# Mutating a nanobody against iron(II) transport protein A

The target is bacterial iron(II) transport protein A: MREVLPLDKLDEGEKGKVVDIVGGKGFRMRLVQLGIIPGVEVKIAKSAVLGCPLMVEVNNARIALGRGVASRIWVEKIE

The starting nanobody, numbered sequentially rather than by an antibody scheme: DVQLQASGGGSVQAGGSLRLSCVASQNISSFQAMGWYRQVPGSQRERVALIVSLTLLYAGSVEGRFTISRDNAKNSIYLQMNNLKPEDSAVYYCRAYGPSDYWGQGTQVTVSS

In silico complex, binder last:
Amino acid sequence: MREVLPLDKLDEGEKGKVVDIVGGKGFRMRLVQLGIIPGVEVKIAKSAVLGCPLMVEVNNARIALGRGVASRIWVEKIE
Amino acid sequence: DVQLQASGGGSVQAGGSLRLSCVASQNISSFQAMGWYRQVPGSQRERVALIVSLTLLYAGSVEGRFTISRDNAKNSIYLQMNNLKPEDSAVYYCRAYGPSDYWGQGTQVTVSS
């Protein structure tokens, strides 16, 4: 059974497919503008450490996400 | 400290229905996700149904037969289980996430053929 969890709980190199985003309309729209929408694959390129942002790959682009933002993006782990 | 109390399990013949309830000790609108998982002895706990924000997720084996719902006024989630099959027999656990991960006590569901 595939695990469903917040994006910030994935380890470096792991991938997930976005299930939903927990937040208000403005928060969700900002993520949509970054290409983060349900069904999109996201890969952890670099884990957040010591207040550094989490680096993720979405649609062949690297995006920096704060851990608080990433914790509201729920994904189904794929590998 | 969040407490989740699951209930509604029992024995039923195949084709029957059961409704599980899970009551939280605090306002469930504060959780990011809530849902139902099940486990048979010797296997890993598996997702049955999950609410994440506005999205409802079901395991393929239960889709069309089970319905998860939430009642914020009663701090509860429910699992309506229809057309039960022997393979649905398991201990069912309620889960709530946000910011910590909480699990309720299990409630046994037994479906006889």

Binding has not been measured; every structure and outcome here is a computed prediction.

## Step 1: Ser53 to Ala, Leu56 to Ile

Q: In the binder's CDR2, Ser53 touches target Asp20, while Leu56 has no lasting contact. How does affinity compare with Ala53 and Ile56?

A: Predicted affinity is higher, and this design becomes the incumbent, the best so far. Ala53 touches target Asp20 and Val22; Ile56 stays clear. A nonpolar methyl may suit the valine, though neither mutation is tested alone.

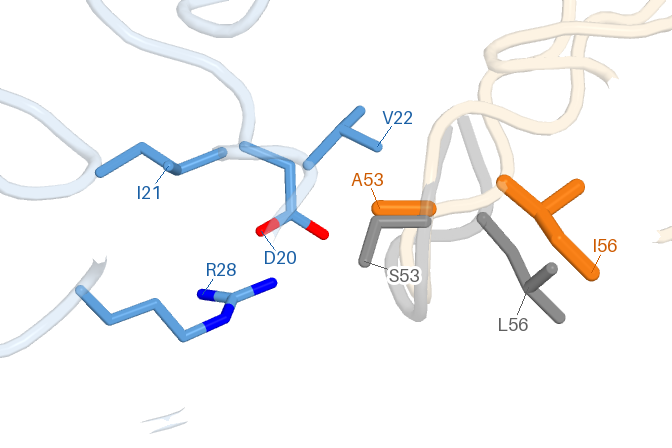
Ser53 to Ala and Leu56 to Ile near target Asp20, Ile21, Val22 and Arg28, with old side chains gray, new ones orange and target residues blue. Each close-up shows one of several predicted models, with close polar atoms joined by dashes; the discussion ignores those that don't recur across predictions.

## Step 2: Pro99 to Glu, Ser100 to Arg

Q: Neither CDR3 residue steadily touches the target. Do Glu99 and Arg100 help or harm binding?

A: They are predicted to help, and both are kept. Neither makes steady contact, but binder Arg47 now touches target Val4, and binder Gln32 and Arg95 hydrogen-bond to the backbones of target Ser71 and Val4, respectively. The loop may settle differently.

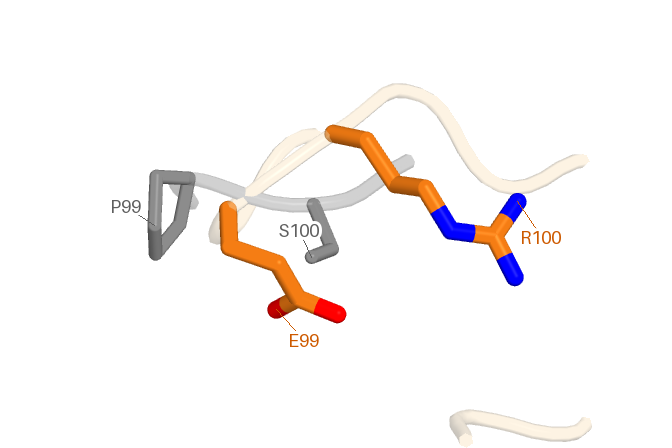
Pro99 to Glu and Ser100 to Arg, with no target residue close enough to draw.

## Step 3: Gly98 to Ala

Q: Gly98 in CDR3 has no lasting target contact. Does Ala leave the target more firmly bound?

A: Yes, more firmly in the model, and Ala98 is kept. It adds no contact, and binder Gln32 loses its bond to target Ser71, so the contacts do not explain the gain. Alanine may stiffen the loop.

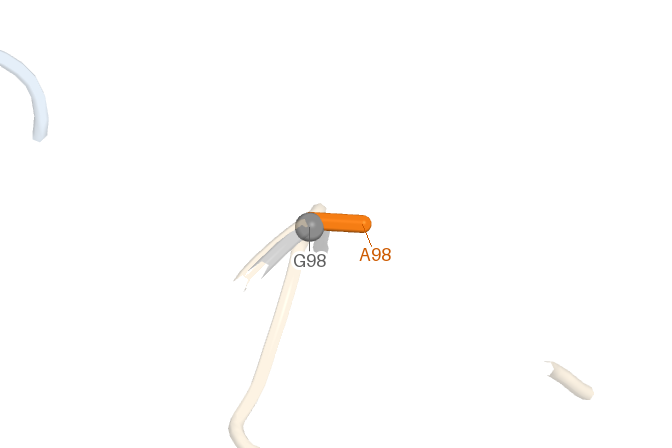
Gly98 to Ala, with no target residue close enough to draw.

## Step 4: Val52 to Ala

Q: Val52 in CDR2 rests against target Trp74. With Ala, would binding get stronger?

A: No, predicted binding weakens sharply, so the mutation is dropped, like any that loses to the incumbent. No reliable complex emerges. Alanine is probably too small to cover the tryptophan ring.

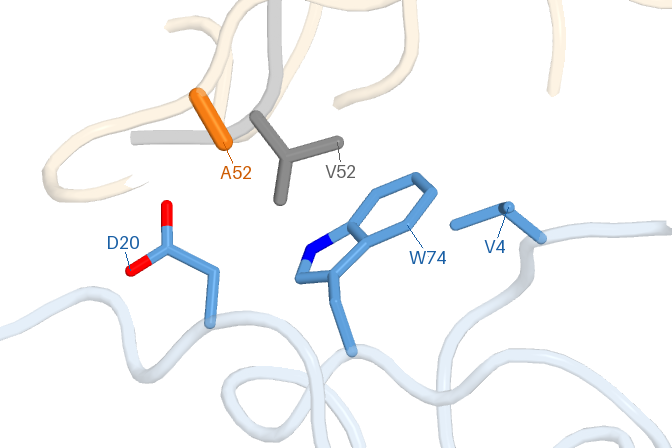
Val52 to Ala near target Val4, Asp20 and Trp74.

## Step 5: Leu57 to Thr, Tyr97 to Asn

Q: Leu57 in CDR2 touches target Val4 and Val19; Tyr97 in CDR3 touches target Pro6 and Trp74. How would Thr57 and Asn97 change the interaction?

A: They are expected to weaken it. Thr57 only grazes Val19 and Asn97 keeps just Trp74, although binder Gln32 regains its bond to target Ser71. These smaller, polar residues probably bury less hydrophobic surface.

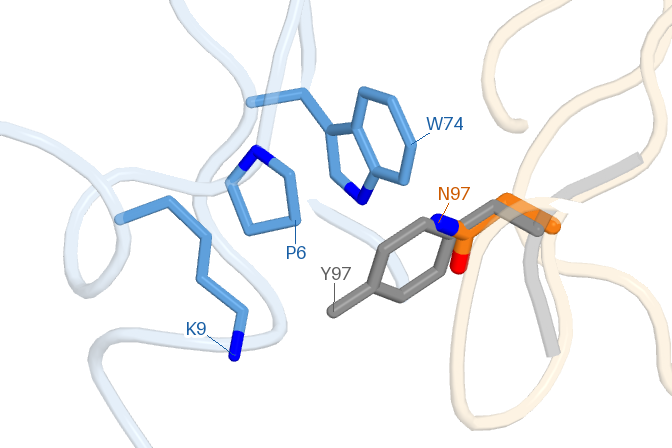
Tyr97 to Asn near target Pro6, Lys9 and Trp74.

## Step 6: Leu57 to Tyr, Tyr97 to Trp

Q: Binder Leu57 meets target Val4 and Val19, and binder Tyr97 meets target Pro6 and Trp74. How do Tyr57 and Trp97 alter the interaction?

A: The modelled interaction is greatly diminished, and the binder cannot be placed reliably. Either larger ring may fit poorly, suggesting that shape matters alongside hydrophobicity.

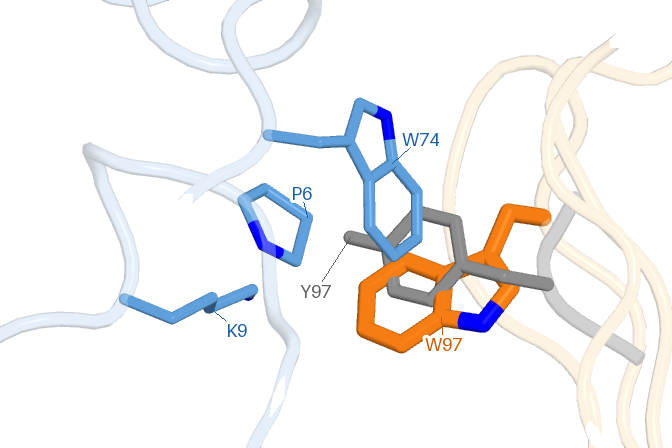
Tyr97 to Trp near target Pro6, Lys9 and Trp74.

## Step 7: Ala33 to Lys, Arg95 to Glu

Q: Ala33 in CDR1 touches target Trp74; Arg95 in CDR3 bonds to the target's Val4 backbone. How does affinity compare with Lys33 and Glu95?

A: Predicted affinity is much lower. Lys33 keeps Trp74 and takes over the backbone bond, which glutamate cannot donate. Glu95 disengages, and binder Arg47 and Leu57 lose target Val4, perhaps displaced by the long lysine.

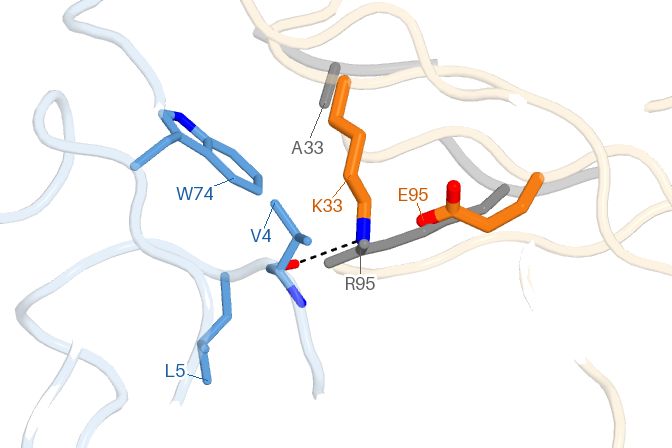
Ala33 to Lys and Arg95 to Glu near target Val4, Leu5 and Trp74.

## Step 8: Arg95 to Gly, Tyr97 to Trp

Q: Binder Arg95 bonds to target Val4, and binder Tyr97 lies against target Pro6 and Trp74. Do Gly95 and Trp97 help or harm?

A: They harm predicted binding severely. Gly95 makes no steady contact, and Trp97 keeps only Trp74. In the binder's framework, Tyr37 loses target Met1, while Arg47 loses target Val4 and a salt bridge to Glu76. The returning bond from binder Gln32 to target Ser71 evidently cannot compensate.

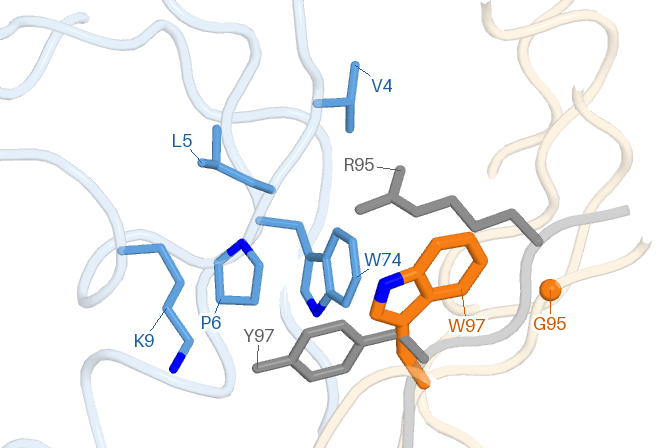
Tyr97 to Trp and Arg95 to Gly near target Val4, Leu5, Pro6, Lys9 and Trp74.

## Step 9: Leu57 to His

Q: Binder Leu57 spans target Val4 and Val19. Does His hold the target more firmly?

A: No, far less firmly in the model. His57 keeps only Val19. Target Met1 trades binder Tyr37 for Glu46, target Asp20 trades binder Ala53 for Val52, and binder Arg47 loses its bond to the target's Arg2 backbone. A flat, polar ring probably suits the valines poorly, shifting the interface.

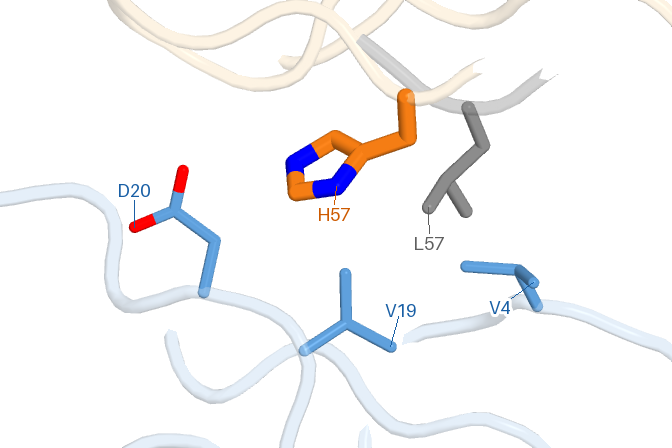
Leu57 to His near target Val4, Val19 and Asp20.

## Step 10: Thr55 to Ala, Tyr97 to Val

Q: Thr55 in CDR2 touches target Val19 and hydrogen-bonds to Asp20 through side chain and backbone. Binder Tyr97 touches target Pro6 and Trp74. With Ala55 and Val97, would binding strengthen?

A: No, it is predicted to weaken greatly, with no dependable binding position. Losing either the threonine hydroxyl or the tyrosine ring could be responsible.

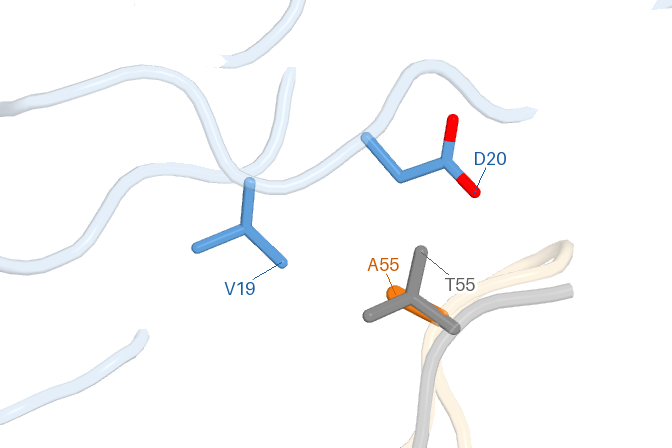
Thr55 to Ala near target Val19 and Asp20.

## Step 11: Arg95 to Lys, Tyr97 to Val

Q: Binder Arg95 reaches the target's Val4 backbone, and binder Tyr97 covers target Pro6 and Trp74. How would Lys95 and Val97 change the interaction?

A: They would weaken it greatly, by prediction. Lys95 loses the bond and Val97 loses Pro6. Binder Tyr37 leaves target Met1, and binder Arg47's salt bridge to target Glu76 breaks. Positive charge alone seems unable to replace arginine's reach.

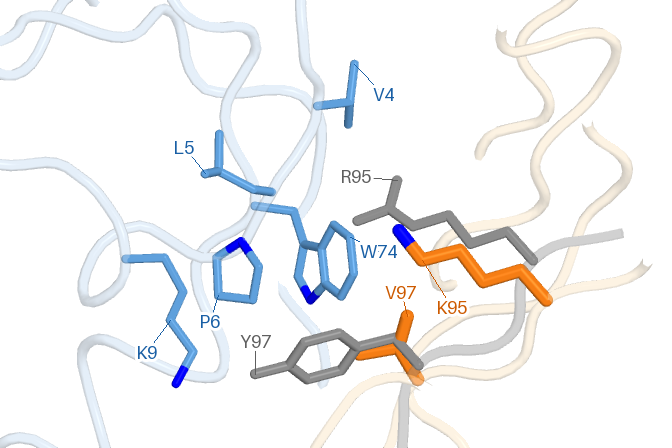
Tyr97 to Val and Arg95 to Lys near target Val4, Leu5, Pro6, Lys9 and Trp74.

## Step 12: Ala53 to Ser, Leu57 to Phe

Q: Binder Ala53 touches target Asp20 and Val22; binder Leu57 touches target Val4 and Val19. How do Ser53 and Phe57 alter the interaction?

A: The computed interaction is sharply diminished, leaving the placement uncertain. The starting design binds with Ser53 in the model, so the rigid phenylalanine ring is the likelier cause.

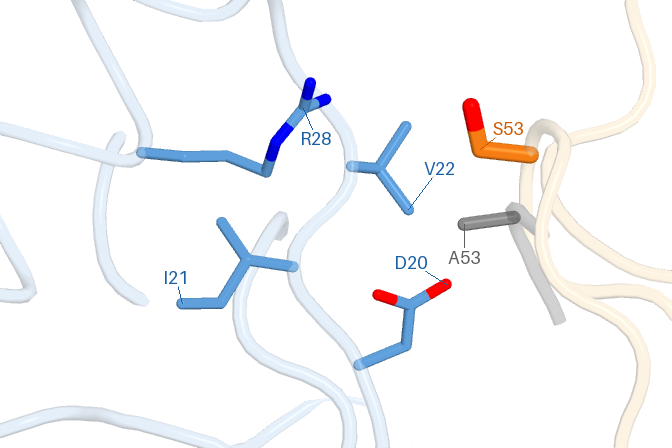
Ala53 to Ser near target Asp20, Ile21, Val22 and Arg28.

## Step 13: Leu54 to His, Arg95 to Val

Q: Leu54 in CDR2 bonds through its backbone to target Asp20, and binder Arg95 bonds to target Val4. How does affinity compare with His54 and Val95?

A: Predicted affinity is lower. His54 keeps its backbone bond, but Val95 disengages and binder Tyr37 loses target Met1. The missing arginine is a plausible cause.

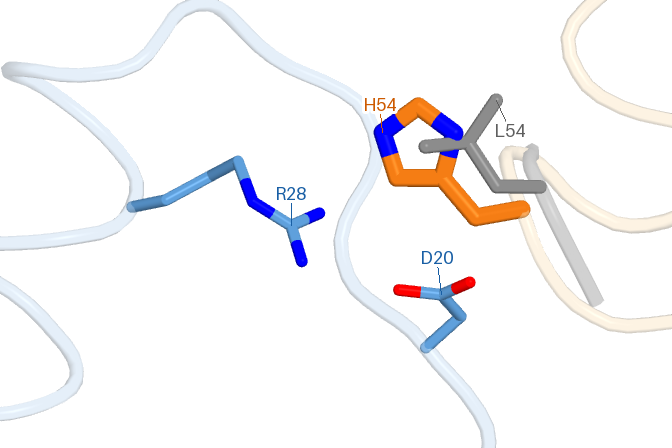
Leu54 to His near target Asp20 and Arg28.

## Step 14: Ala33 to Gly, Leu54 to Pro

Q: Binder Ala33 touches target Trp74, and the backbone of binder Leu54 bonds to target Asp20. Do Gly33 and Pro54 help or harm?

A: They do great harm to predicted binding, and no trustworthy complex forms. Glycine removes the methyl and proline lacks a backbone NH; either could matter.

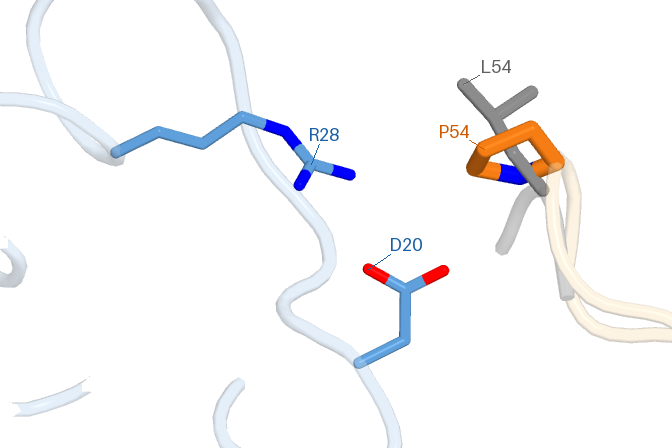
Leu54 to Pro near target Asp20 and Arg28, with the variant overlaid on the incumbent's pose.

## Step 15: Ala33 to Thr

Q: Binder Ala33 sits against target Trp74. Does Thr hold the target more firmly?

A: No, far less firmly in the prediction. Thr33 still touches Trp74, but binder Gln32 loses its contact and hydrogen bond there, and binder Leu57 loses target Val4. The site seems closely fitted to a methyl.

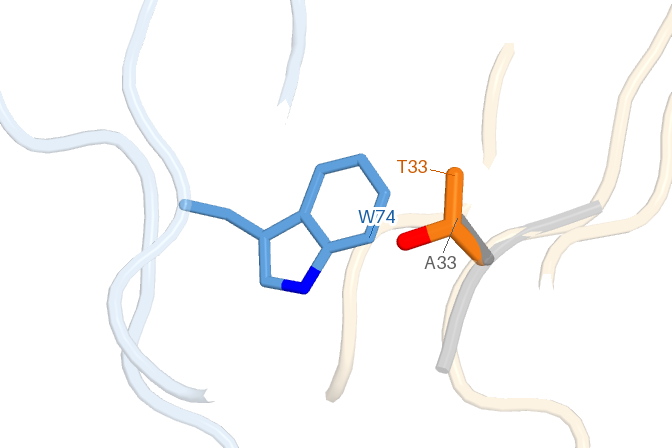
Ala33 to Thr beside target Trp74.

## Step 16: Ala33 to Pro, Leu54 to Ile

Q: Binder Ala33 meets target Trp74, and binder Leu54 bonds to target Asp20. With Pro33 and Ile54, would binding strengthen?

A: No, modelled binding weakens drastically, without a reliable placement. Proline may distort CDR1, or isoleucine's branching may strain CDR2.

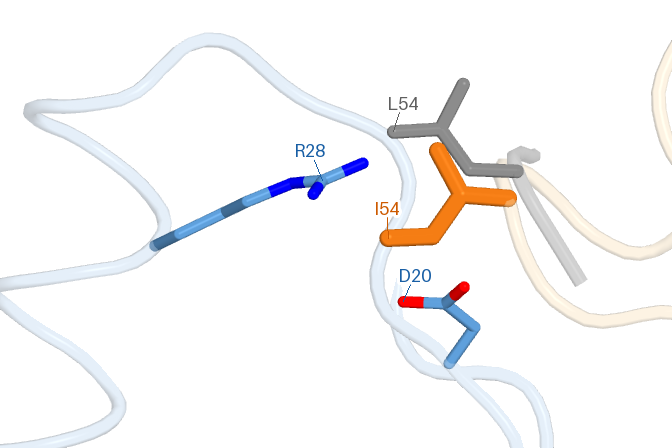
Leu54 to Ile near target Asp20 and Arg28.

## Step 17: Gln32 to Trp, Ala33 to Tyr

Q: Gln32 in CDR1 touches target Val22 and hydrogen-bonds to Trp74, which binder Ala33 also touches. How would Trp32 and Tyr33 change the interaction?

A: They are expected to weaken it greatly, and no credible arrangement emerges. The bulky rings probably crowd Trp74.

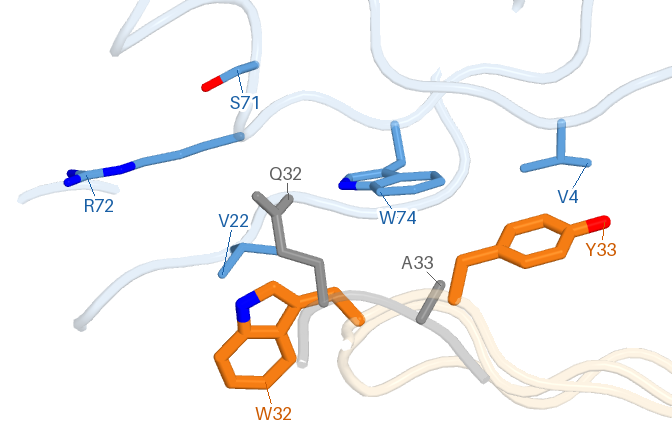
Gln32 to Trp and Ala33 to Tyr near target Val4, Val22, Ser71, Arg72 and Trp74.

## The resulting design

The best design comes from step 3 and carries Ala53, Ile56, Ala98, Glu99 and Arg100. Its interface is confidently modelled, and its predicted binding is far better than the start's.

Its sequence: DVQLQASGGGSVQAGGSLRLSCVASQNISSFQAMGWYRQVPGSQRERVALIVALTILYAGSVEGRFTISRDNAKNSIYLQMNNLKPEDSAVYYCRAYAERDYWGQGTQVTVSS

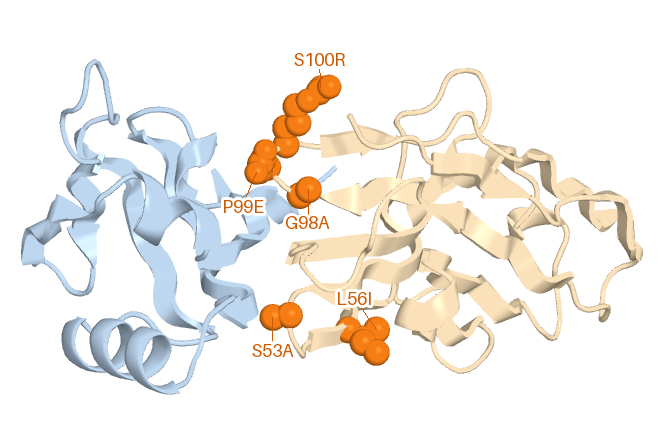
The whole complex, with the target pale blue, the binder pale orange and side chains that differ from the start as orange spheres.

## What this target wants

Around target Trp74, the predictions favor a close fit from binder Gln32, Ala33, Val52 and Tyr97, whose ring also reaches target Pro6. Against target Val4 and Val19, they favor aliphatic Leu57, with binder Leu50 also covering Val4. At target Asp20, they favor hydrogen bonds from the binder's Leu54 backbone and Thr55, with small Ala53 alongside.

Near the target's N-terminus, the favored design uses Tyr37 against target Met1 and long hydrogen-bond donors, Arg47 and Arg95, for the target backbone. Arg47 also pairs with target Glu76. Binder positions 98 to 100 appear to help indirectly.

The clearest things to avoid, from single mutations, are Ala52, Thr33 and His57. The predictions also disfavor other replacements at 33 and 57, and any tried at 32, 54, 55, 95 or 97, though that evidence comes only from paired mutations.